# Shaping a nanobody against an acylphosphatase

Our target was an acylphosphatase from Verrucomicrobiota: MRSRILYYGRVQGVGFRWNVAEIVKNFQLTGLVQNLPNGSVEVVLEGTDAEIKKASVAIDRKMKRYWTNREMESRNGEAHFSDFSIERRNR

We began with this nanobody, numbered sequentially along its chain: QVQLVESGGGLVQAGDSLRLSCAASGRTSSLDAMGWFRQAPGKERERVASIYSRDGSTDYADSVKGRFTISRDNAKRTLYLQMNTLKPEDTAVYYCAADDDDGEMYWGQGTQVTVSS

Modelled complex:
Amino acid sequence: MRSRILYYGRVQGVGFRWNVAEIVKNFQLTGLVQNLPNGSVEVVLEGTDAEIKKASVAIDRKMKRYWTNREMESRNGEAHFSDFSIERRNR
Amino acid sequence: QVQLVESGGGLVQAGDSLRLSCAASGRTSSLDAMGWFRQAPGKERERVASIYSRDGSTDYADSVKGRFTISRDNAKRTLYLQMNTLKPEDTAVYYCAADDDDGEMYWGQGTQVTVSS
């Protein structure tokens, strides 16, 4: 399973990416986290539904004071990611 | 680009204090986060402490809370880690790290901290 989560609010420059990376280390998950040009943070998690759910709850709670809204989409499919990384924003 | 150079490591006894410094040079105005990571022999590198540019907020590993303090001096472009009440399990190579607003990650060369019992 792969889930894409968009976090909105005052979410950039507050350690969102570093905290997501630290949290994901505790789970059997791959994917990425990155800043988007519109000021949001994108988190992509790939793994079992149970691991994605646990990690997303931990992220939501850790960063609660910064985000005001989030959107989540999930789909099944072949593995797309081999690790978890903080991704460079396209220019 | 950004260069990071750590200093202040050494050999100390359990219970001692030590202060690490990280001098940053280059294009430092775009940095979103700075922090300290450590790696002990046979272990993965772990975050010790971090500080964030937008609000000055900090994060600490549970194992160092109340003993270590991260701070920065923006005028000197220097990051500090004050390490109090050191324990043998704090023995590691300590790395300064930073990322910029594009997600580029920068690392220093590391400084050894050894705490004898």

The site spanned the target's loop from R10 to G15, helical residues including R17, W18, N19, K62 and Y66, strand residues N35 and I86, and the tail around R88 and R89. Nothing here was made or tested, so every structure and outcome is computed.

## 1. D32R+S50Y+D99E

The binder with D32R+S50Y+D99E was predicted to bind far less avidly than the starting design. Its D32 in CDR1 and D99 in CDR3 had formed salt bridges with the target's R17, while S50 in CDR2 lay against W18. The variant could not be placed reliably. An arginine facing R17 might repel it, and tyrosine might crowd W18, but neither was tested alone.

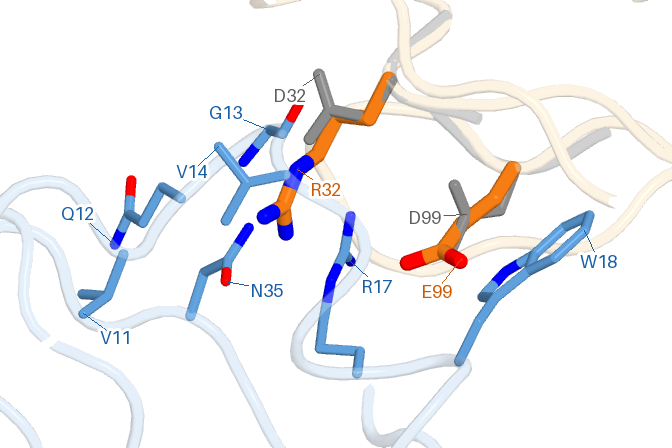
D32R and D99E on the earlier pose near target R17 and W18, with old side chains gray, new ones orange and target residues blue. The close-ups each come from a single predicted structure, whose polar contacts are dashed; a bond that most other predictions lack is treated as absent in the text.

## 2. A33V

The computed bottom line on A33V was much poorer binding. The binder's A33, in CDR1, had rested on the target's W18. Valine adds two methyl groups, which this version of the interface may not have accommodated, but no dependable pose emerged to show us.

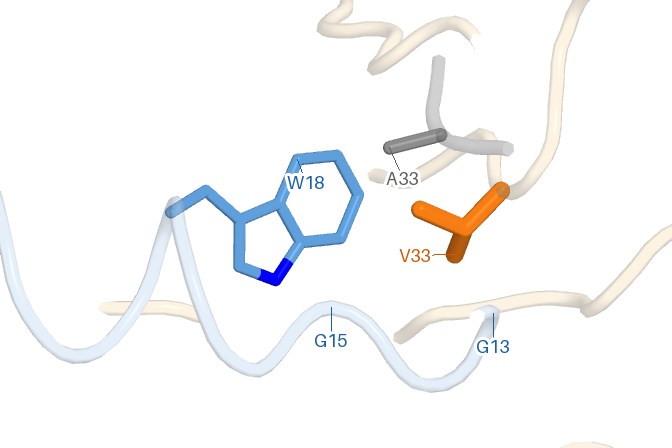
A33V beside target G13, G15 and W18.

## 3. D102P

Judged against the starting design, D102P conferred diminished predicted binding. In CDR3, D102 had made a backbone hydrogen bond with the target's R89 and salt bridges with R89 and R91. Proline removes the charge and restricts the backbone, though the uncertain pose left the cause open.

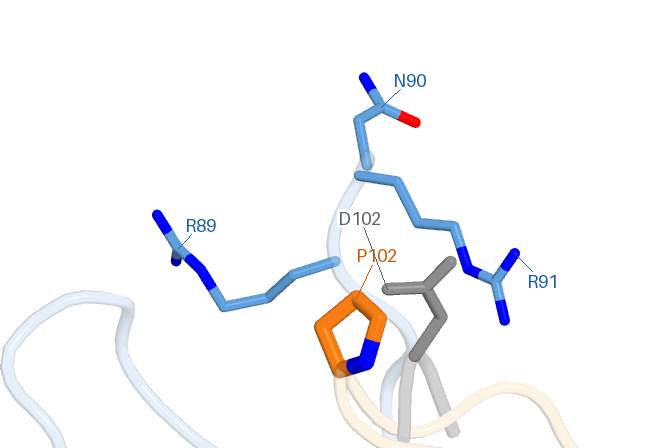
D102P beside target R89, N90 and R91.

## 4. D59T

Against the target, the D59T variant performed far worse in the model than the starting design. The binder's D59, in CDR2, had hydrogen-bonded to the target's N19 and paired with K62. No trustworthy pose remained. Neutral threonine cannot form that salt bridge, which suggests that the carboxylate mattered.

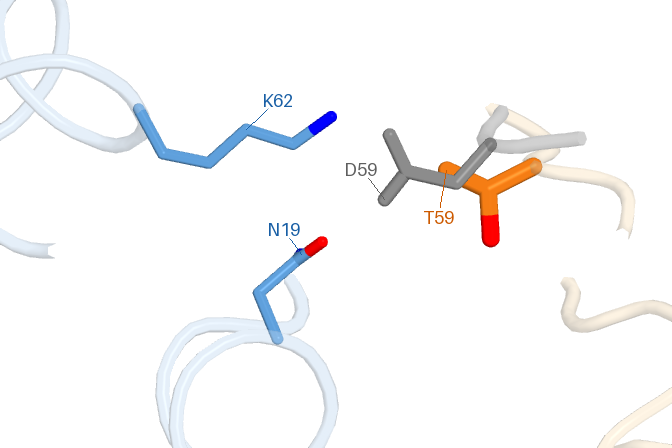
D59T beside target N19 and K62.

## 5. A33F+Y52L

For A33F+Y52L, the predicted call was strongly unfavorable. The binder's A33 had touched the target's W18, and Y52 in CDR2 had covered V14, G15 and W18. Notice that we gained a ring at a small position and lost one at a broad contact. Either could explain why the model found no convincing arrangement.

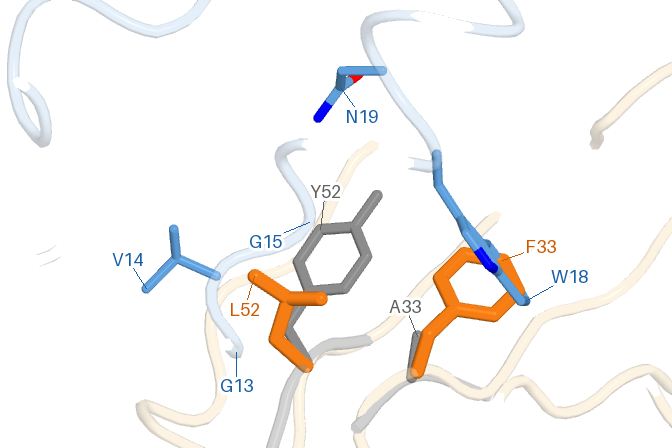
A33F and Y52L on the earlier pose, near target V14, G15 and W18.

## 6. Y52F+D102P+G103L

After Y52F+D102P+G103L, the predicted affinity was much lower. Phenylalanine kept the ring that had faced the target's V14, G15 and W18 but dropped its hydroxyl. In CDR3, proline removed D102's charge, and leucine replaced a glycine that had only grazed R17 and I86 through R88. With the pose unresolved, we could not apportion blame.

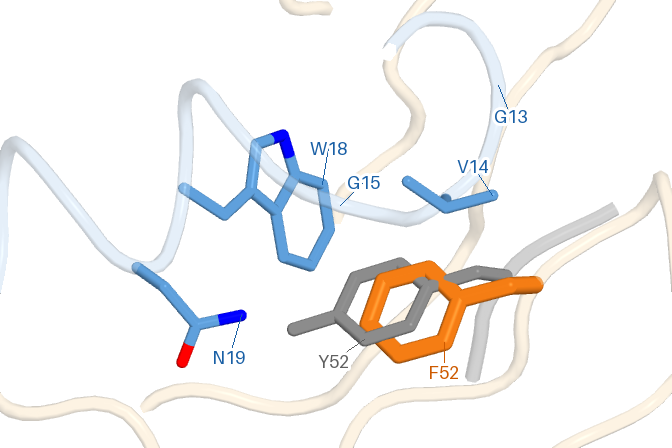
Y52F near target V14, G15, W18 and N19.

## 7. D32Y+Y52W

The binder with D32Y+Y52W was expected to bind far less avidly than the starting design. It gave up D32's salt bridge to the target's R17 and put larger side chains next to G13 and G15. Crowding against that glycine-rich loop was plausible, but we had no reliable pose to confirm it.

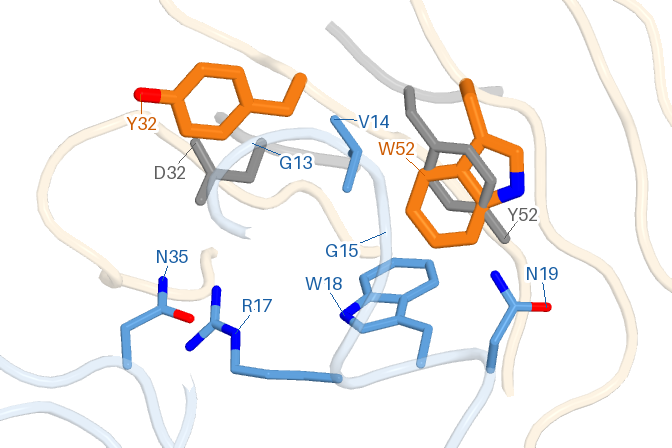
D32Y and Y52W near target G13, G15, R17 and W18.

## 8. S57G+D99E+D101E

The predicted bottom line on S57G+D99E+D101E was improved binding. The binder's E99 kept the salt bridge to the target's R17 and the hydrogen bond to W18, and now also leaned on R17 and I86. Position 101, previously marginal, gained a backbone hydrogen bond with N35.

In CDR2, S57 had only brushed V14 and Y66, and glycine made no lasting contact, while nearby D55 settled against Y66. Longer reach at 99 may have helped, but no substitution was isolated. We carried all three forward as the best design so far.

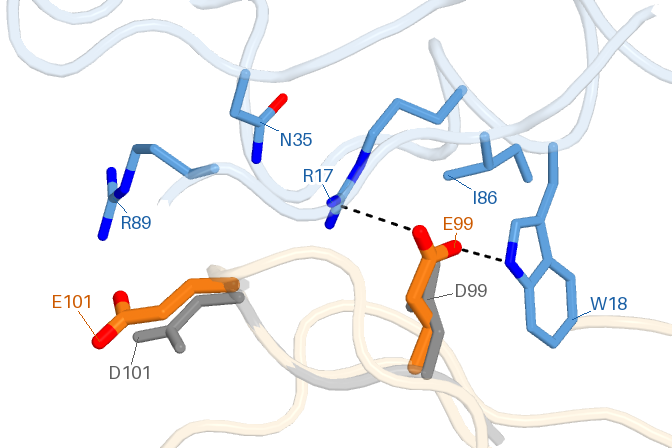
D99E and D101E near target R17, W18, N35 and I86.

## 9. Y52I+E99Y

Judged against the best design so far, Y52I+E99Y conferred greatly diminished predicted binding. The binder lost its ring over the target's V14 and G15, and a bulky tyrosine replaced the glutamate among R17, W18 and I86. Poor shape at either place was possible, as the complex could not be modelled with confidence.

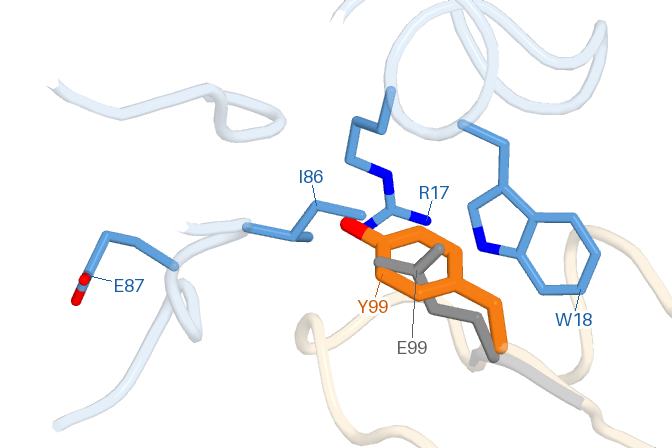
E99Y on the earlier pose, near target R17, W18 and I86.

## 10. A33V

In this new background, the A33V variant performed worse in the model than the best design so far. Valine still touched the target's W18, A97 joined it there, and Y52 gained a hydrogen bond to N19. But D32 lost its hydrogen bond to N35, and R54 let go of G13. The extra bulk apparently shifted the neighboring loops at a net cost.

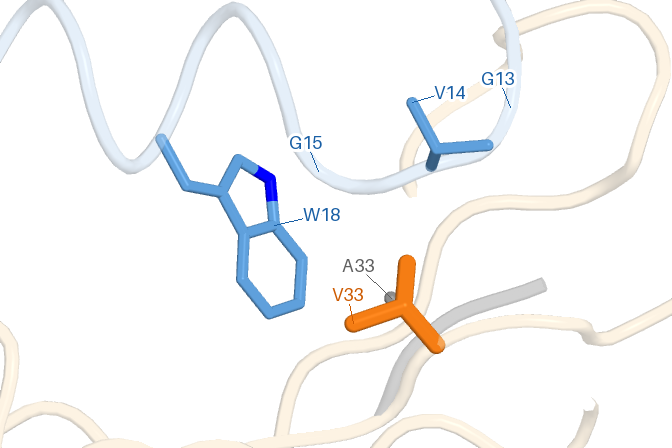
A33V near target G13, G15 and W18, with the old binder overlaid on the new pose.

## 11. Y52F+R54S

The computed call on Y52F+R54S was strongly unfavorable. In CDR2, R54 had lain along the target's R10, G13 and V14, hydrogen-bonding to the backbone of Q12 and G13. Serine held no steady contact, F52 moved from V14 and G15 to Q12, and the binder adopted a different pose. The original pair probably helped set its orientation.

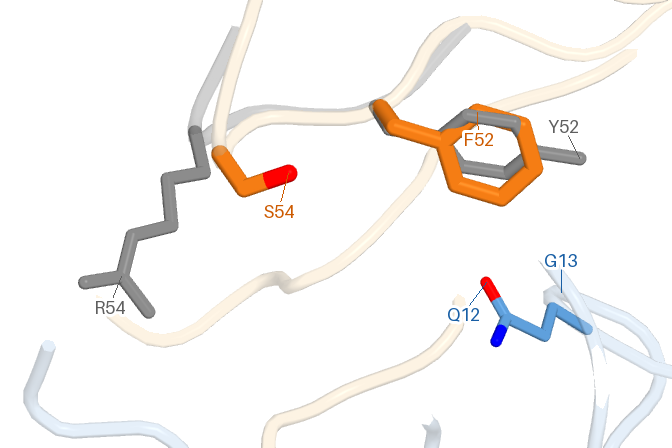
Y52F and R54S near target Q12 and G13, with the old binder overlaid on the new pose.

## 12. D32P

After D32P, the predicted affinity was lower. Proline still met the target's G13, but the salt bridge to R17 and the hydrogen bond to N35 disappeared. So did CDR3's backbone hydrogen bonds from D100 to R17 and from E101 to N35. We might infer that this aspartate organized contacts beyond its own loop.

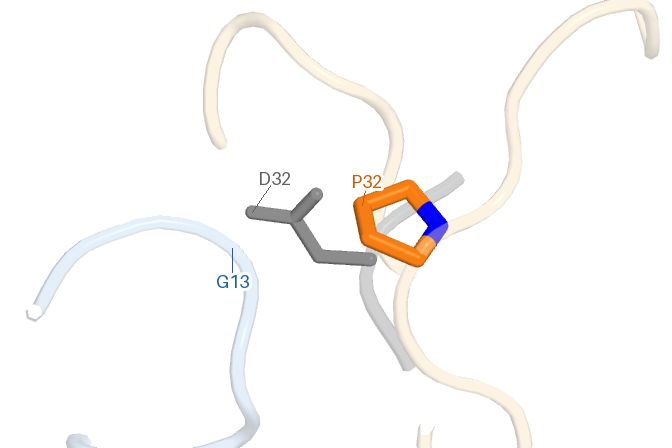
D32P beside target G13, with the old binder overlaid on the new pose.

## 13. E99L

The binder with E99L was predicted to bind more avidly than the best design so far, and it took over that role. Leucine surrendered the salt bridge to the target's R17 and the hydrogen bond to W18, yet stayed nestled among R17, W18 and I86.

Why would that help? An indole, an isoleucine and an arginine's aliphatic stem offer a largely nonpolar surface. Leucine could probably cover it without the cost of stripping water from a carboxylate.

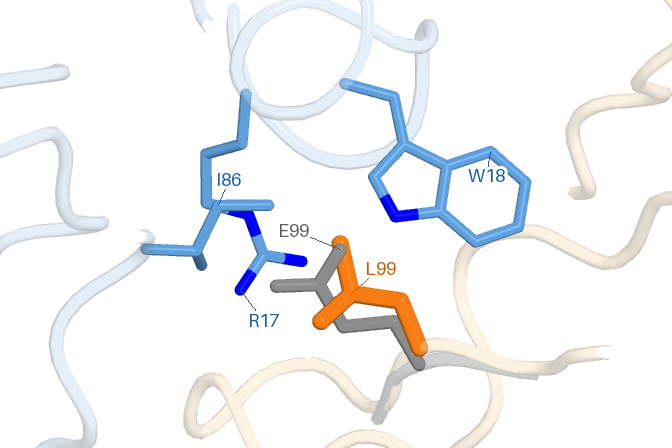
E99L among target R17, W18 and I86.

## 14. Y52Q+A98T

The modelled bottom line on Y52Q+A98T was poorer binding. Glutamine at 52 retained the target's V14 but lost G15, while position 98 in CDR3 stayed at the fringe of W18. New hydrogen bonds from D32 to the backbone of G13 and G15 did not compensate. Losing the flat ring seemed the likelier cause, although the substitutions came together.

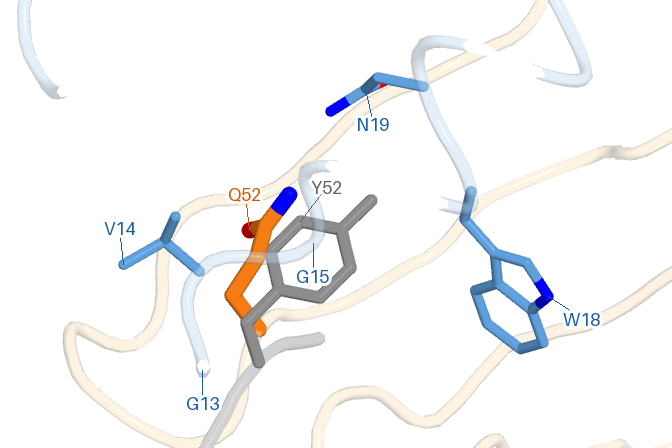
Y52Q near target G13, V14 and G15.

## 15. S50I+G103W+E104Q

Judged against the best design so far, S50I+G103W+E104Q conferred sharply diminished predicted binding, with no credible pose. It enlarged the serine beside the target's W18, replaced CDR3's flexible glycine with tryptophan, and neutralized E104, the partner of R88. Crowding or lost attraction could each have contributed.

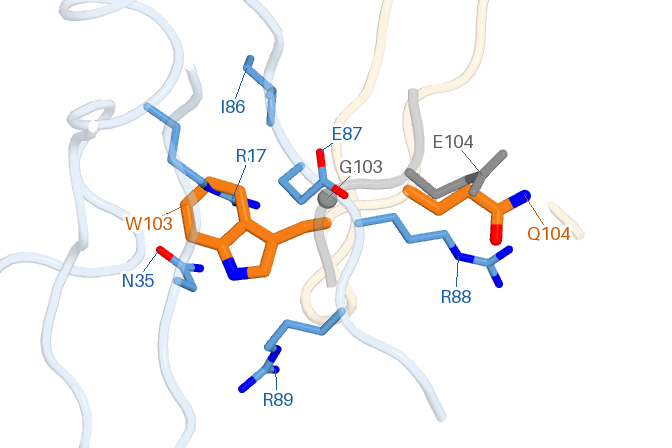
G103W and E104Q on the earlier pose, near target R17, I86 and R88.

## 16. Y52W+R54D+D102Y

The Y52W+R54D+D102Y variant performed far worse in the model than the best design so far, and its placement was uncertain. An acid at 54 might look attractive beside the target's R10, but aspartate lacks arginine's reach along that loop. The larger ring at 52 and the loss of D102's salt bridge to R89 were also suspects.

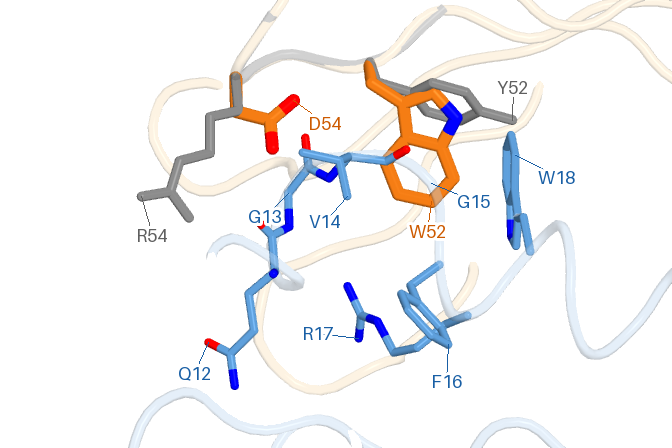
Y52W and R54D on the earlier pose, near target Q12 through G15.

## 17. A33V+M105E

For A33V+M105E, the predicted call was favorable, and we kept both substitutions. Valine now touched the target's G15 as well as W18. In CDR3, E105 exchanged methionine's nonpolar contact with W18 for a hydrogen bond, presumably to the indole NH. The binder's D32 gained a hydrogen bond to G13's backbone, and Y52 reached N19 and Y66.

Remember that A33V alone had twice lowered predicted binding. Its surroundings now included L99 and E105, and we could not tell whether valine helped or was merely tolerated.

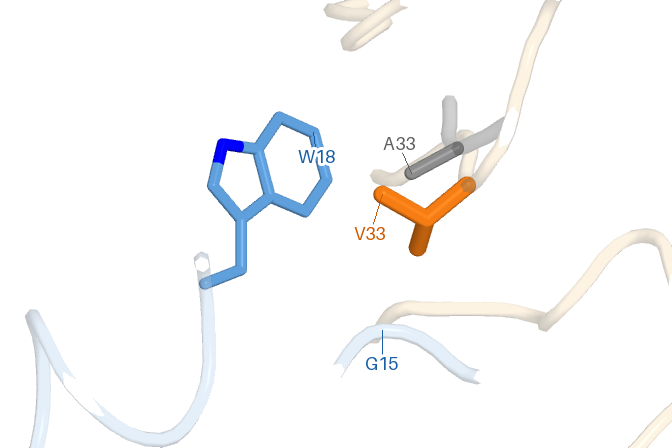
A33V beside target G15 and W18.

## 18. D102P

After D102P on this background, the predicted affinity was higher, and the substitution was kept. Proline preserved the backbone hydrogen bond with the target's R89 but lost the salt bridge, and E104 no longer rested against R88. The contacts did not explain the gain. Perhaps proline stiffened a shape that suited the remodelled CDR3, though not the original loop.

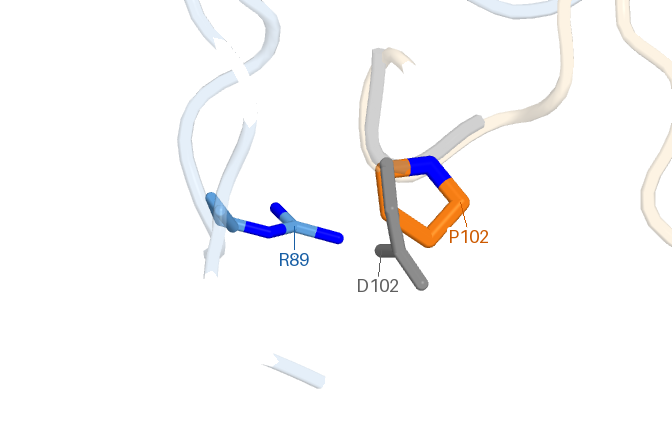
D102P beside target R89.

## What this target wants

The best design overall carried A33V+S57G+D99L+D101E+D102P+M105E. It had a confidently modelled interface and far better predicted binding than the start.

Its sequence was: QVQLVESGGGLVQAGDSLRLSCAASGRTSSLDVMGWFRQAPGKERERVASIYSRDGGTDYADSVKGRFTISRDNAKRTLYLQMNTLKPEDTAVYYCAALDEPGEEYWGQGTQVTVSS

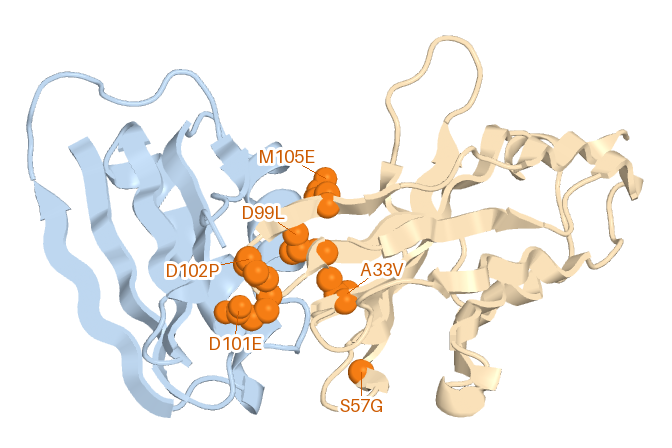
The final complex, with the target pale blue, the binder pale orange and side chains that differ from the start as orange spheres.

So what did the predictions favor? They favored surrounding the target's W18 with the binder's V33, F37, S50, A97 and L99, with E105 supplying a hydrogen bond. At 99, between R17, W18 and I86, leucine was preferred to glutamate.

Around that center, they favored keeping acids opposite the target's basic residues: D32 at R17, D59 at K62 and, on weaker evidence, E104 at R88. The target's glycine-rich loop suited the binder's tyrosine at 52 and long arginine at 54, despite the nearby R10. Every variant that replaced either fared worse, although all carried other substitutions. CDR3 also used its backbone to hold R17, N35 and R89.

The predictions argued against removing the charge at 32 or 59 and, less directly, against bulky side chains at 33, 50 and 103. Finally, V33 and P102 appeared in improved designs only after CDR3 had changed, so a substitution disfavored in one background was worth revisiting in another.